A leucine on a helix of the target, an HD domain-containing protein from Bacillota, lay against both a tyrosine and a phenylalanine of the starting nanobody. None of the binders described here was made or tested, so all structures and binding effects are predictions.

Target sequence: MRNTNIIYELPFIQAHLEELDSLEATRIYCRHNLEHFLSVARICYTLCLEQKVNIPKDLIYTTALLHDLGRVEEIKHGTSHDHASVDLAIQALTYTDYTAEEQASILKAIGNHRGRDVATTDDTFVQLFKQADNLSRDCYNCRVRDLCKWSDERKNLHIKY

Starting nanobody: DVQLVESGGGLVQPGGSLRLSCAASGRIDSSYGMGWFRQAPGKEREFIGAIFWKYNKTYYALSEYGRFTISRDNSKNTLYLQMNSLRPEDTAVYYCAADRRPASFFSGDLEYWGQGTLVTVSS

In silico complex, binder last:
Amino acid sequence: MRNTNIIYELPFIQAHLEELDSLEATRIYCRHNLEHFLSVARICYTLCLEQKVNIPKDLIYTTALLHDLGRVEEIKHGTSHDHASVDLAIQALTYTDYTAEEQASILKAIGNHRGRDVATTDDTFVQLFKQADNLSRDCYNCRVRDLCKWSDERKNLHIKY
Amino acid sequence: DVQLVESGGGLVQPGGSLRLSCAASGRIDSSYGMGWFRQAPGKEREFIGAIFWKYNKTYYALSEYGRFTISRDNSKNTLYLQMNSLRPEDTAVYYCAADRRPASFFSGDLEYWGQGTLVTVSS
Repeated sequence: MRNTNIIYELPFIQAHLEELDSLEATRIYCRHNLEHFLSVARICYTLCLEQKVNIPKDLIYTTALLHDLGRVEEIKHGTSHDHASVDLAIQALTYTDYTAEEQASILKAIGNHRGRDVATTDDTFVQLFKQADNLSRDCYNCRVRDLCKWSDERKNLHIKY
Repeated sequence: DVQLVESGGGLVQPGGSLRLSCAASGRIDSSYGMGWFRQAPGKEREFIGAIFWKYNKTYYALSEYGRFTISRDNSKNTLYLQMNSLRPEDTAVYYCAADRRPASFFSGDLEYWGQGTLVTVSS
């Protein structure tokens, strides 16, 4: 996981992780922290292995690490976290050896991890990443499950990953 | 206001090449990214690639590996798509698009779109 560790060790990535933890300290709903990002990565990689989809592990973990860091900008300034996460990712990816095509794939998954269904249905990685992001939610153990905006059909009411 | 005008589409045989142009006018300046999308009949519009001057970066969709090249002439505010080794599957309407926000190119919700130019690859 060479590229994921390069990005993780970047000072501005570390600062975003720390600031996000601070800004979400009183959040009662699902929090966005490193534990969540690694859960998404692990589930996404597991789905790839189960479905025999050949996506590099490093690329999956990089995408997961970066996908929600723009929530710092969203909380502070009202910027869409998808757009802020893409902007942050463009800068972080300059330190990696990912090809232009790999970087576009990462950016596409980050930009489409919420709410988009039809435009991303043909992209296997985007589909699996969105699925993994959903599956990372421990709704079966959530104390505020009944207050959550997710429908019971969408919620993870049983352990699956 | 803002206009994006594609040209260079047409009928080409399999294995052939085409160069598409997109002339940008109005308020599209160097702060905008520009890119190419295409839409085959009955399919969703798909990303081909984009150039972002602010970051000095060019991105391509993996599906078009090595056959397509995007370039821009900054002095003429014109975006190009060089397409080589064309296949019948490349038959589509090709759209130029522009937005200040890089994420828009990856979500597909762009501020400005051209009218499109048809490329038909057939024997």

Residues are numbered sequentially along each chain, without an antibody numbering scheme. Each variant was built on the current lead, initially the starting nanobody, and compared with it.

## Variant 1: F106Y

In the binder's CDR3, F106 rested against target A104, L107 and K108 and made a backbone hydrogen bond to N112. Adding a hydroxyl to its ring made predicted affinity fall sharply. The variant had no reliable pose, but a polar ring tip may be costly to bury against these largely hydrocarbon side chains.

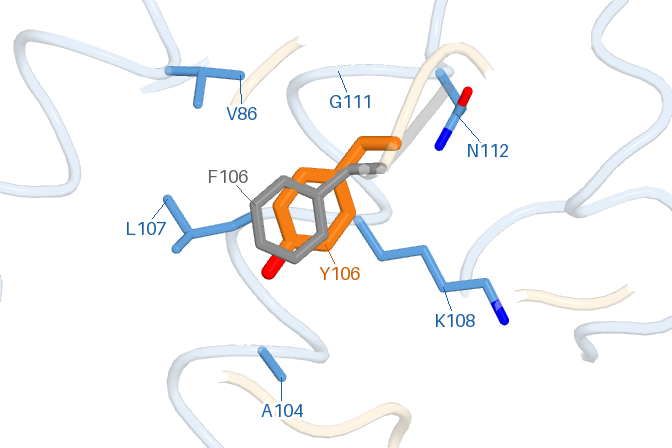
F106Y, with the old side chain in gray, the new one in orange, and target V86, A104, L107, K108, G111 and N112 in blue. Only one of the repeated predictions is pictured each time, with dashes for its possible hydrogen bonds; only those that persist from model to model count as bonds in the text.

## Variant 2: Y59L

Leucine replaced the CDR2 tyrosine that lay across target Q103, A104 and L107. The modelled interaction got weaker, and the binder's placement became uncertain. A shorter, branched side chain probably could not cover this stretch of helix as a flat ring did.

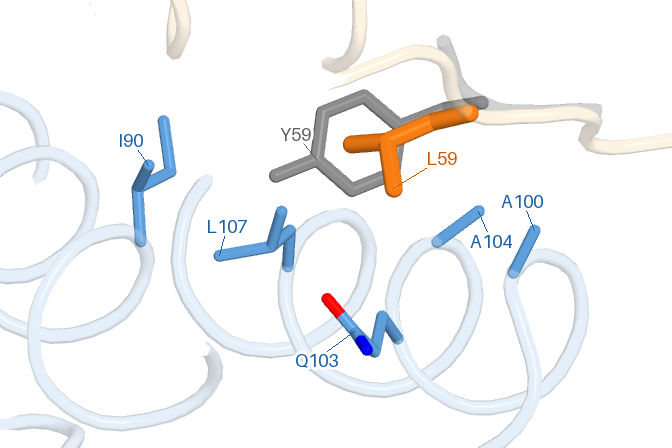
Y59L with target I90, A100, Q103, A104 and L107.

## Variant 3: Y55G

Another CDR2 tyrosine, Y55, leaned on target I90. Replacing it with glycine was predicted to be very damaging. No dependable pose emerged, plausibly because glycine both uncovered the isoleucine and loosened the loop.

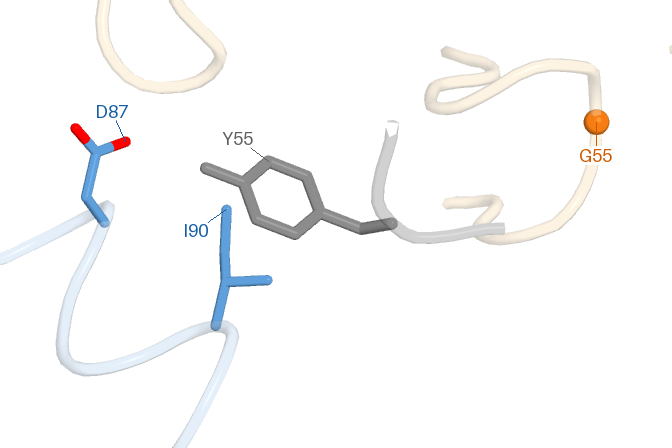
Y55G laid onto the earlier design's pose, with target D87 and I90.

## Variant 4: F106M

Methionine took the place of the binder ring that contacted target A104, L107 and K108. This was predicted to weaken binding greatly, and the new contacts could not be established. Hydrophobicity alone seemed insufficient, perhaps because a flexible chain lacks the broad, rigid face of phenylalanine.

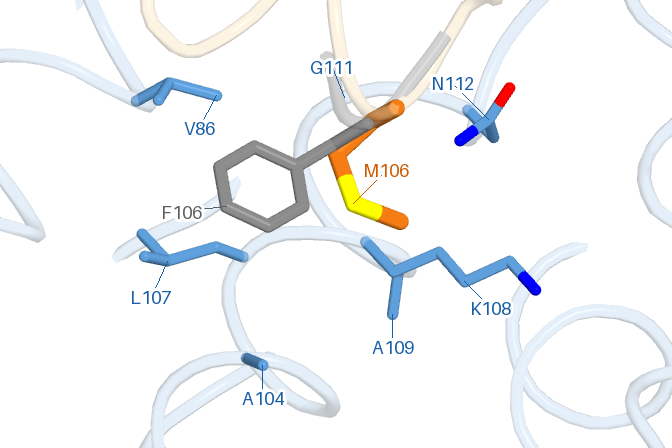
F106M laid onto the earlier design's pose, with target V86, A104, L107, K108, A109, G111 and N112.

## Variant 5: T58A

T58 in CDR2, which only grazed target A100, was shortened to alanine. Predicted affinity fell steeply, leaving no trustworthy pose. So faint a contact does not explain the loss, though the threonine may have helped shape the backbone beside binder Y59.

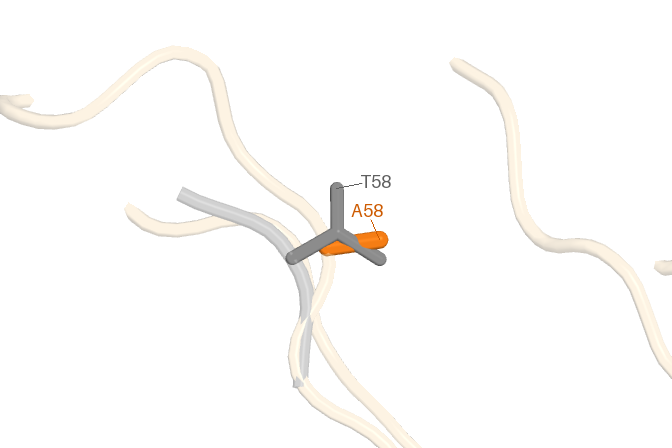
T58A, with no target residue close enough to be drawn.

## Variant 6: S107D

Aspartate replaced the CDR3 serine that made a backbone hydrogen bond to target R116. The change was predicted to diminish binding severely, and the geometry of the complex was left unclear. A nearby arginine does not guarantee a salt bridge, and the larger, charged side chain may have disturbed the loop next to binder F106.

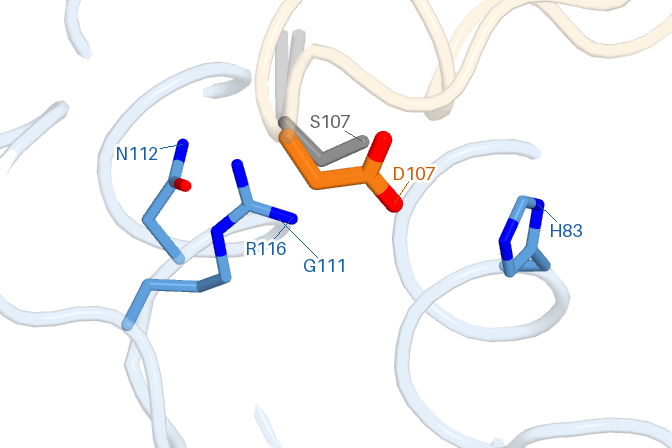
S107D laid onto the earlier design's pose, with target H83, G111, N112 and R116.

## Variant 7: Y55Q

The binder tyrosine on target I90 became glutamine. Predicted affinity fell, though less than with glycine. The pose was uncertain, but glutamine may have preserved some of tyrosine's reach and neutral polarity without supplying its ring.

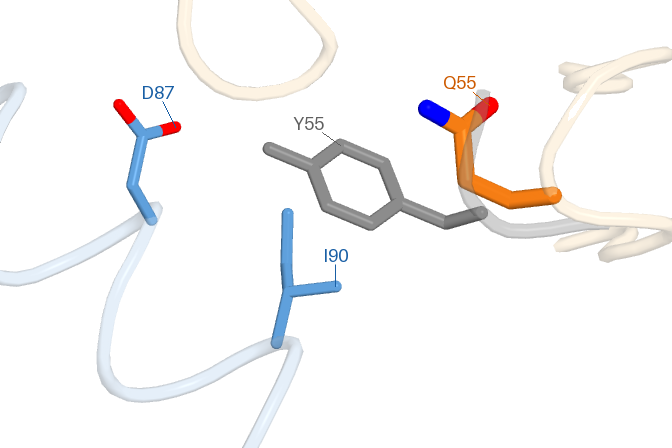
Y55Q beside target D87 and I90.

## Variant 8: Y55D

The same ring over target I90 was exchanged for aspartate. The modelled interaction got much weaker, with no well-defined arrangement. A short carboxylate is a poor partner for isoleucine, and target D87 nearby may also have repelled it.

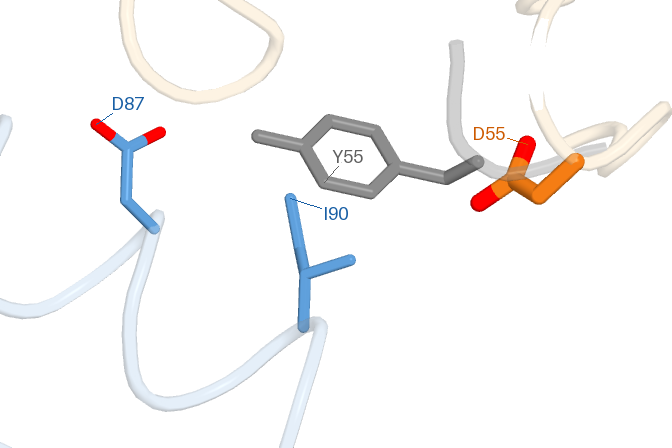
Y55D with target D87 and I90.

## Variant 9: Y59H

Histidine stood in for the binder tyrosine spanning target Q103, A104 and L107. This replacement was predicted to be highly damaging and gave no reliable pose. Together with the leucine result, it suggested that neither a smaller polar ring nor an aliphatic group could match tyrosine's broad surface here.

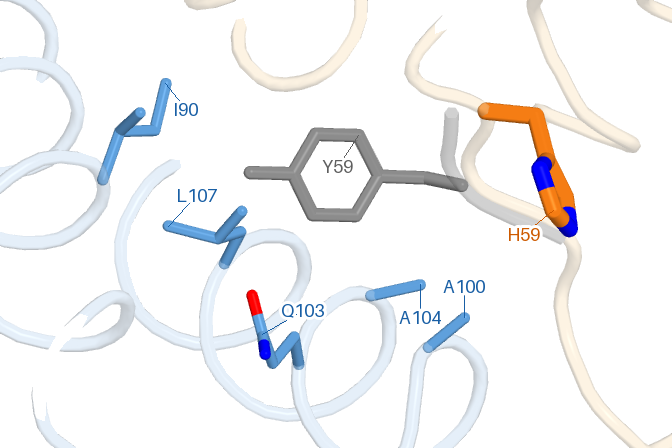
Y59H with target I90, A100, Q103, A104 and L107.

## Variant 10: W53F

W53 in CDR2 had no consistent contact with the target. Replacing it with phenylalanine was predicted to strengthen binding. F53 made no lasting contact either, but its binder neighbor F52 now settled against target I90, so the smaller ring may have let the loop sit more snugly. W53F was carried forward as the current lead.

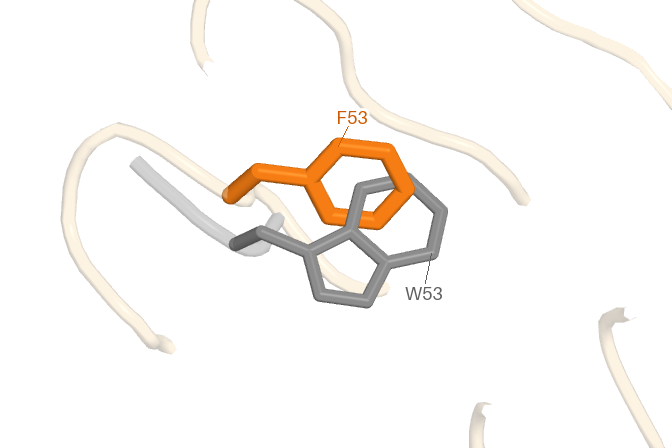
W53F, with no target residue near enough to be drawn.

## Variant 11: S107T

In the current lead, binder S107 only brushed target N112. With threonine in its place, predicted affinity fell. T107 pressed against target G111, and binder K57 gained a hydrogen bond to target Q103. These added contacts do not explain the decline. As with aspartate, a side chain larger than serine may have strained the loop.

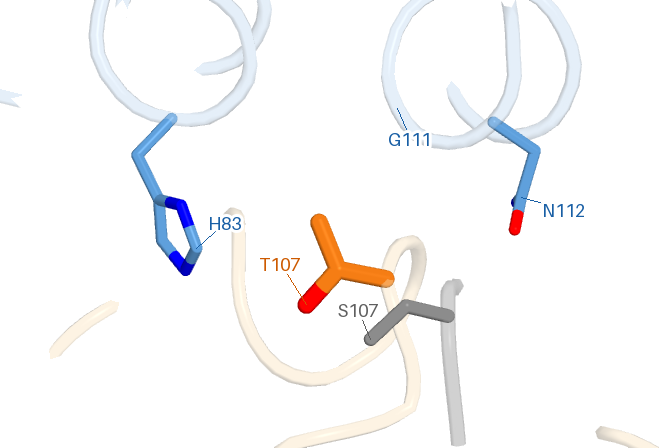
S107T with target H83, G111 and N112.

## Variant 12: Y55S

Serine replaced binder Y55, which now lay against target Q91 as well as I90. The change was predicted to weaken binding markedly. The binder could not be placed with confidence, and a hydroxyl on so short a side chain presumably could not make up for the missing ring.

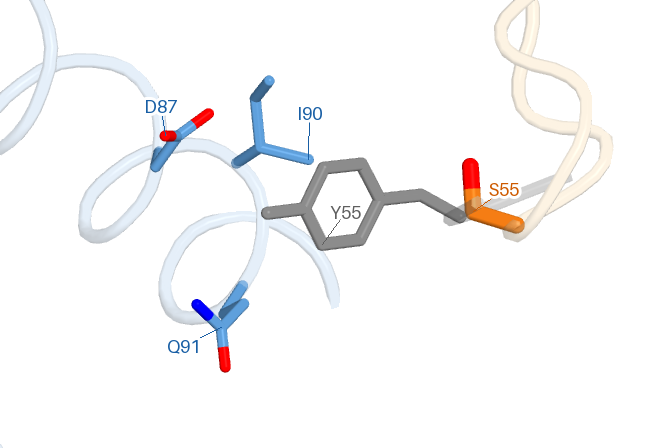
Y55S laid onto the earlier design's pose, with target D87, I90 and Q91.

## Variant 13: F106Y with W53F present

Tyrosine was tried again at binder F106, which still contacted target A104, L107 and K108 and kept its backbone bond to N112. Once more the modelled interaction got far weaker and the pose was unresolved. The repeat suggested that the hydroxyl was a local problem, which the CDR2 change did not relieve.

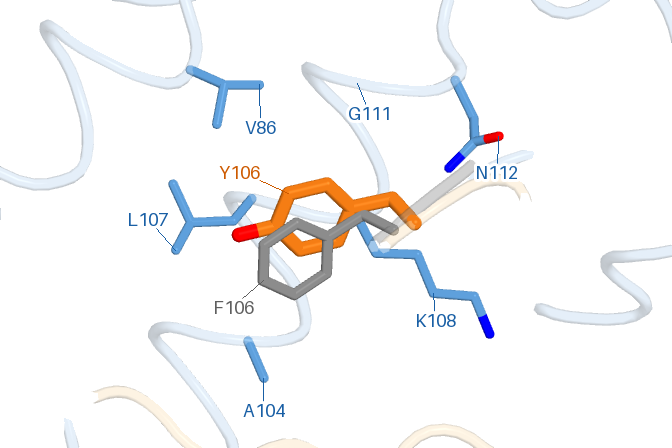
F106Y with target V86, A104, L107, K108, G111 and N112.

## Variant 14: Y55F

This replacement removed only the hydroxyl from the binder tyrosine touching target I90 and Q91. It was predicted to diminish binding. F55 stayed on I90 but lost Q91, suggesting that the ring supplied the hydrophobic contact while the polar tip added something of its own.

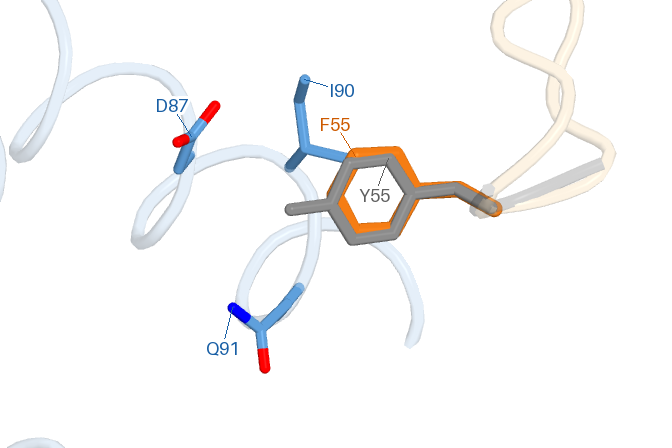
Y55F beside target D87, I90 and Q91.

## Variant 15: Y55K

Lysine was substituted for the same tyrosine on target I90 and Q91. A large fall in predicted affinity followed, and no convincing pose was found. Any attraction to target D87 apparently failed to compensate for trading a rigid ring for a flexible, charged chain.

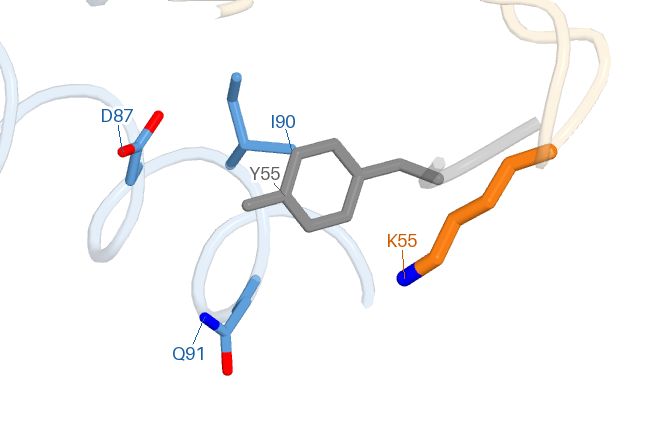
Y55K with target D87, I90 and Q91.

## Variant 16: F52L

F52 in CDR2, which had rested on target I90 since W53F, became leucine. The replacement was predicted to be advantageous. L52 only skimmed I90, binder K57 gained a hydrogen bond to target Q103, and binder Y55 lost its contact with target Q91. Less bulk may have allowed CDR2 to settle differently, though these mixed changes point to no clear cause. The current lead became F52L/W53F.

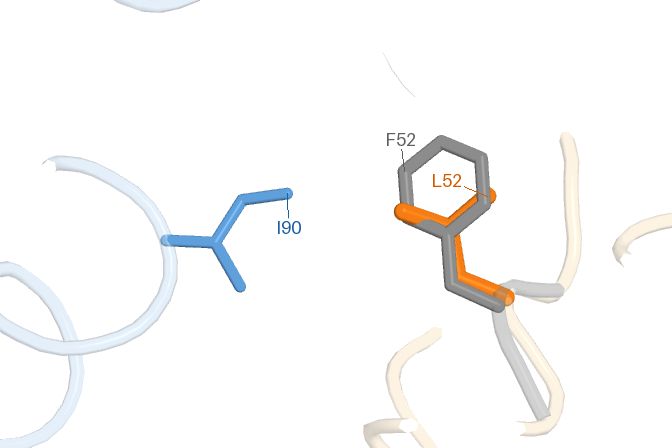
F52L beside target I90.

## Variant 17: S104T

Threonine replaced S104 in CDR3, a residue in light contact with target H83. Predicted affinity rose. T104 touched H83 just as lightly, and the bond between binder K57 and target Q103 disappeared, so the contacts do not account for the gain. The branched side chain may have steadied the loop. S104T was kept.

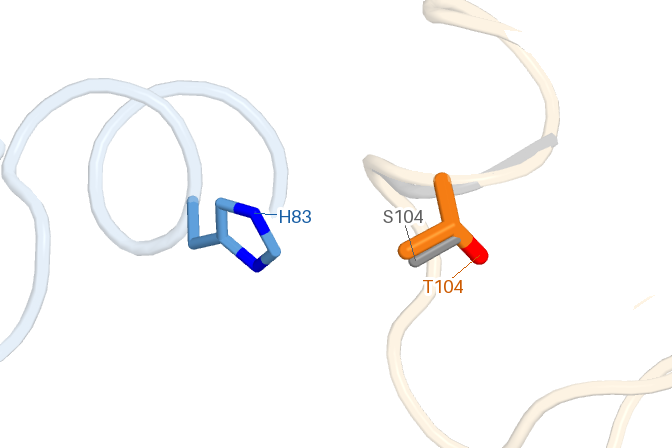
S104T beside target H83.

## The resulting design and the target's preferences

The best design overall was F52L/W53F/S104T, with a confidently modelled interface and a predicted affinity far above that of the starting nanobody.

Final sequence: DVQLVESGGGLVQPGGSLRLSCAASGRIDSSYGMGWFRQAPGKEREFIGAILFKYNKTYYALSEYGRFTISRDNSKNTLYLQMNSLRPEDTAVYYCAADRRPATFFSGDLEYWGQGTLVTVSS

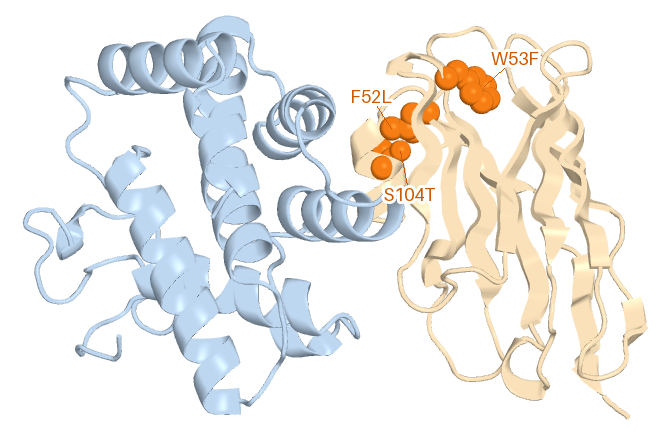
The whole final complex, with the target in pale blue, the binder in pale orange and the side chains changed by F52L/W53F/S104T as orange spheres.

The predictions favored an interface carried by aromatic binder residues: Y55 on target I90, Y59 across Q103, A104 and L107, and F106 against A104, L107 and K108, with its backbone bond to N112. Ring identity mattered, as tyrosine was preferred to phenylalanine at 55 and the reverse held at 106.

Around this core, binder Y60, L62 and Y65 met target E101, while binder R101, P102 and A103 covered the patch formed by target H83, V86 and I90. Binder E44 sat near the like-charged target D122. None of these binder positions was varied, so their preferences remained unknown.

The modelled gains came from modest changes beside the core: smaller hydrophobic side chains at binder positions 52 and 53, and threonine at 104. For this target, the predictions favored combining those changes with the original T58 and S107, while avoiding small or charged residues at 55, smaller substitutes for tyrosine at 59, a hydroxyl or flexible chain at 106, and added bulk or negative charge at 107.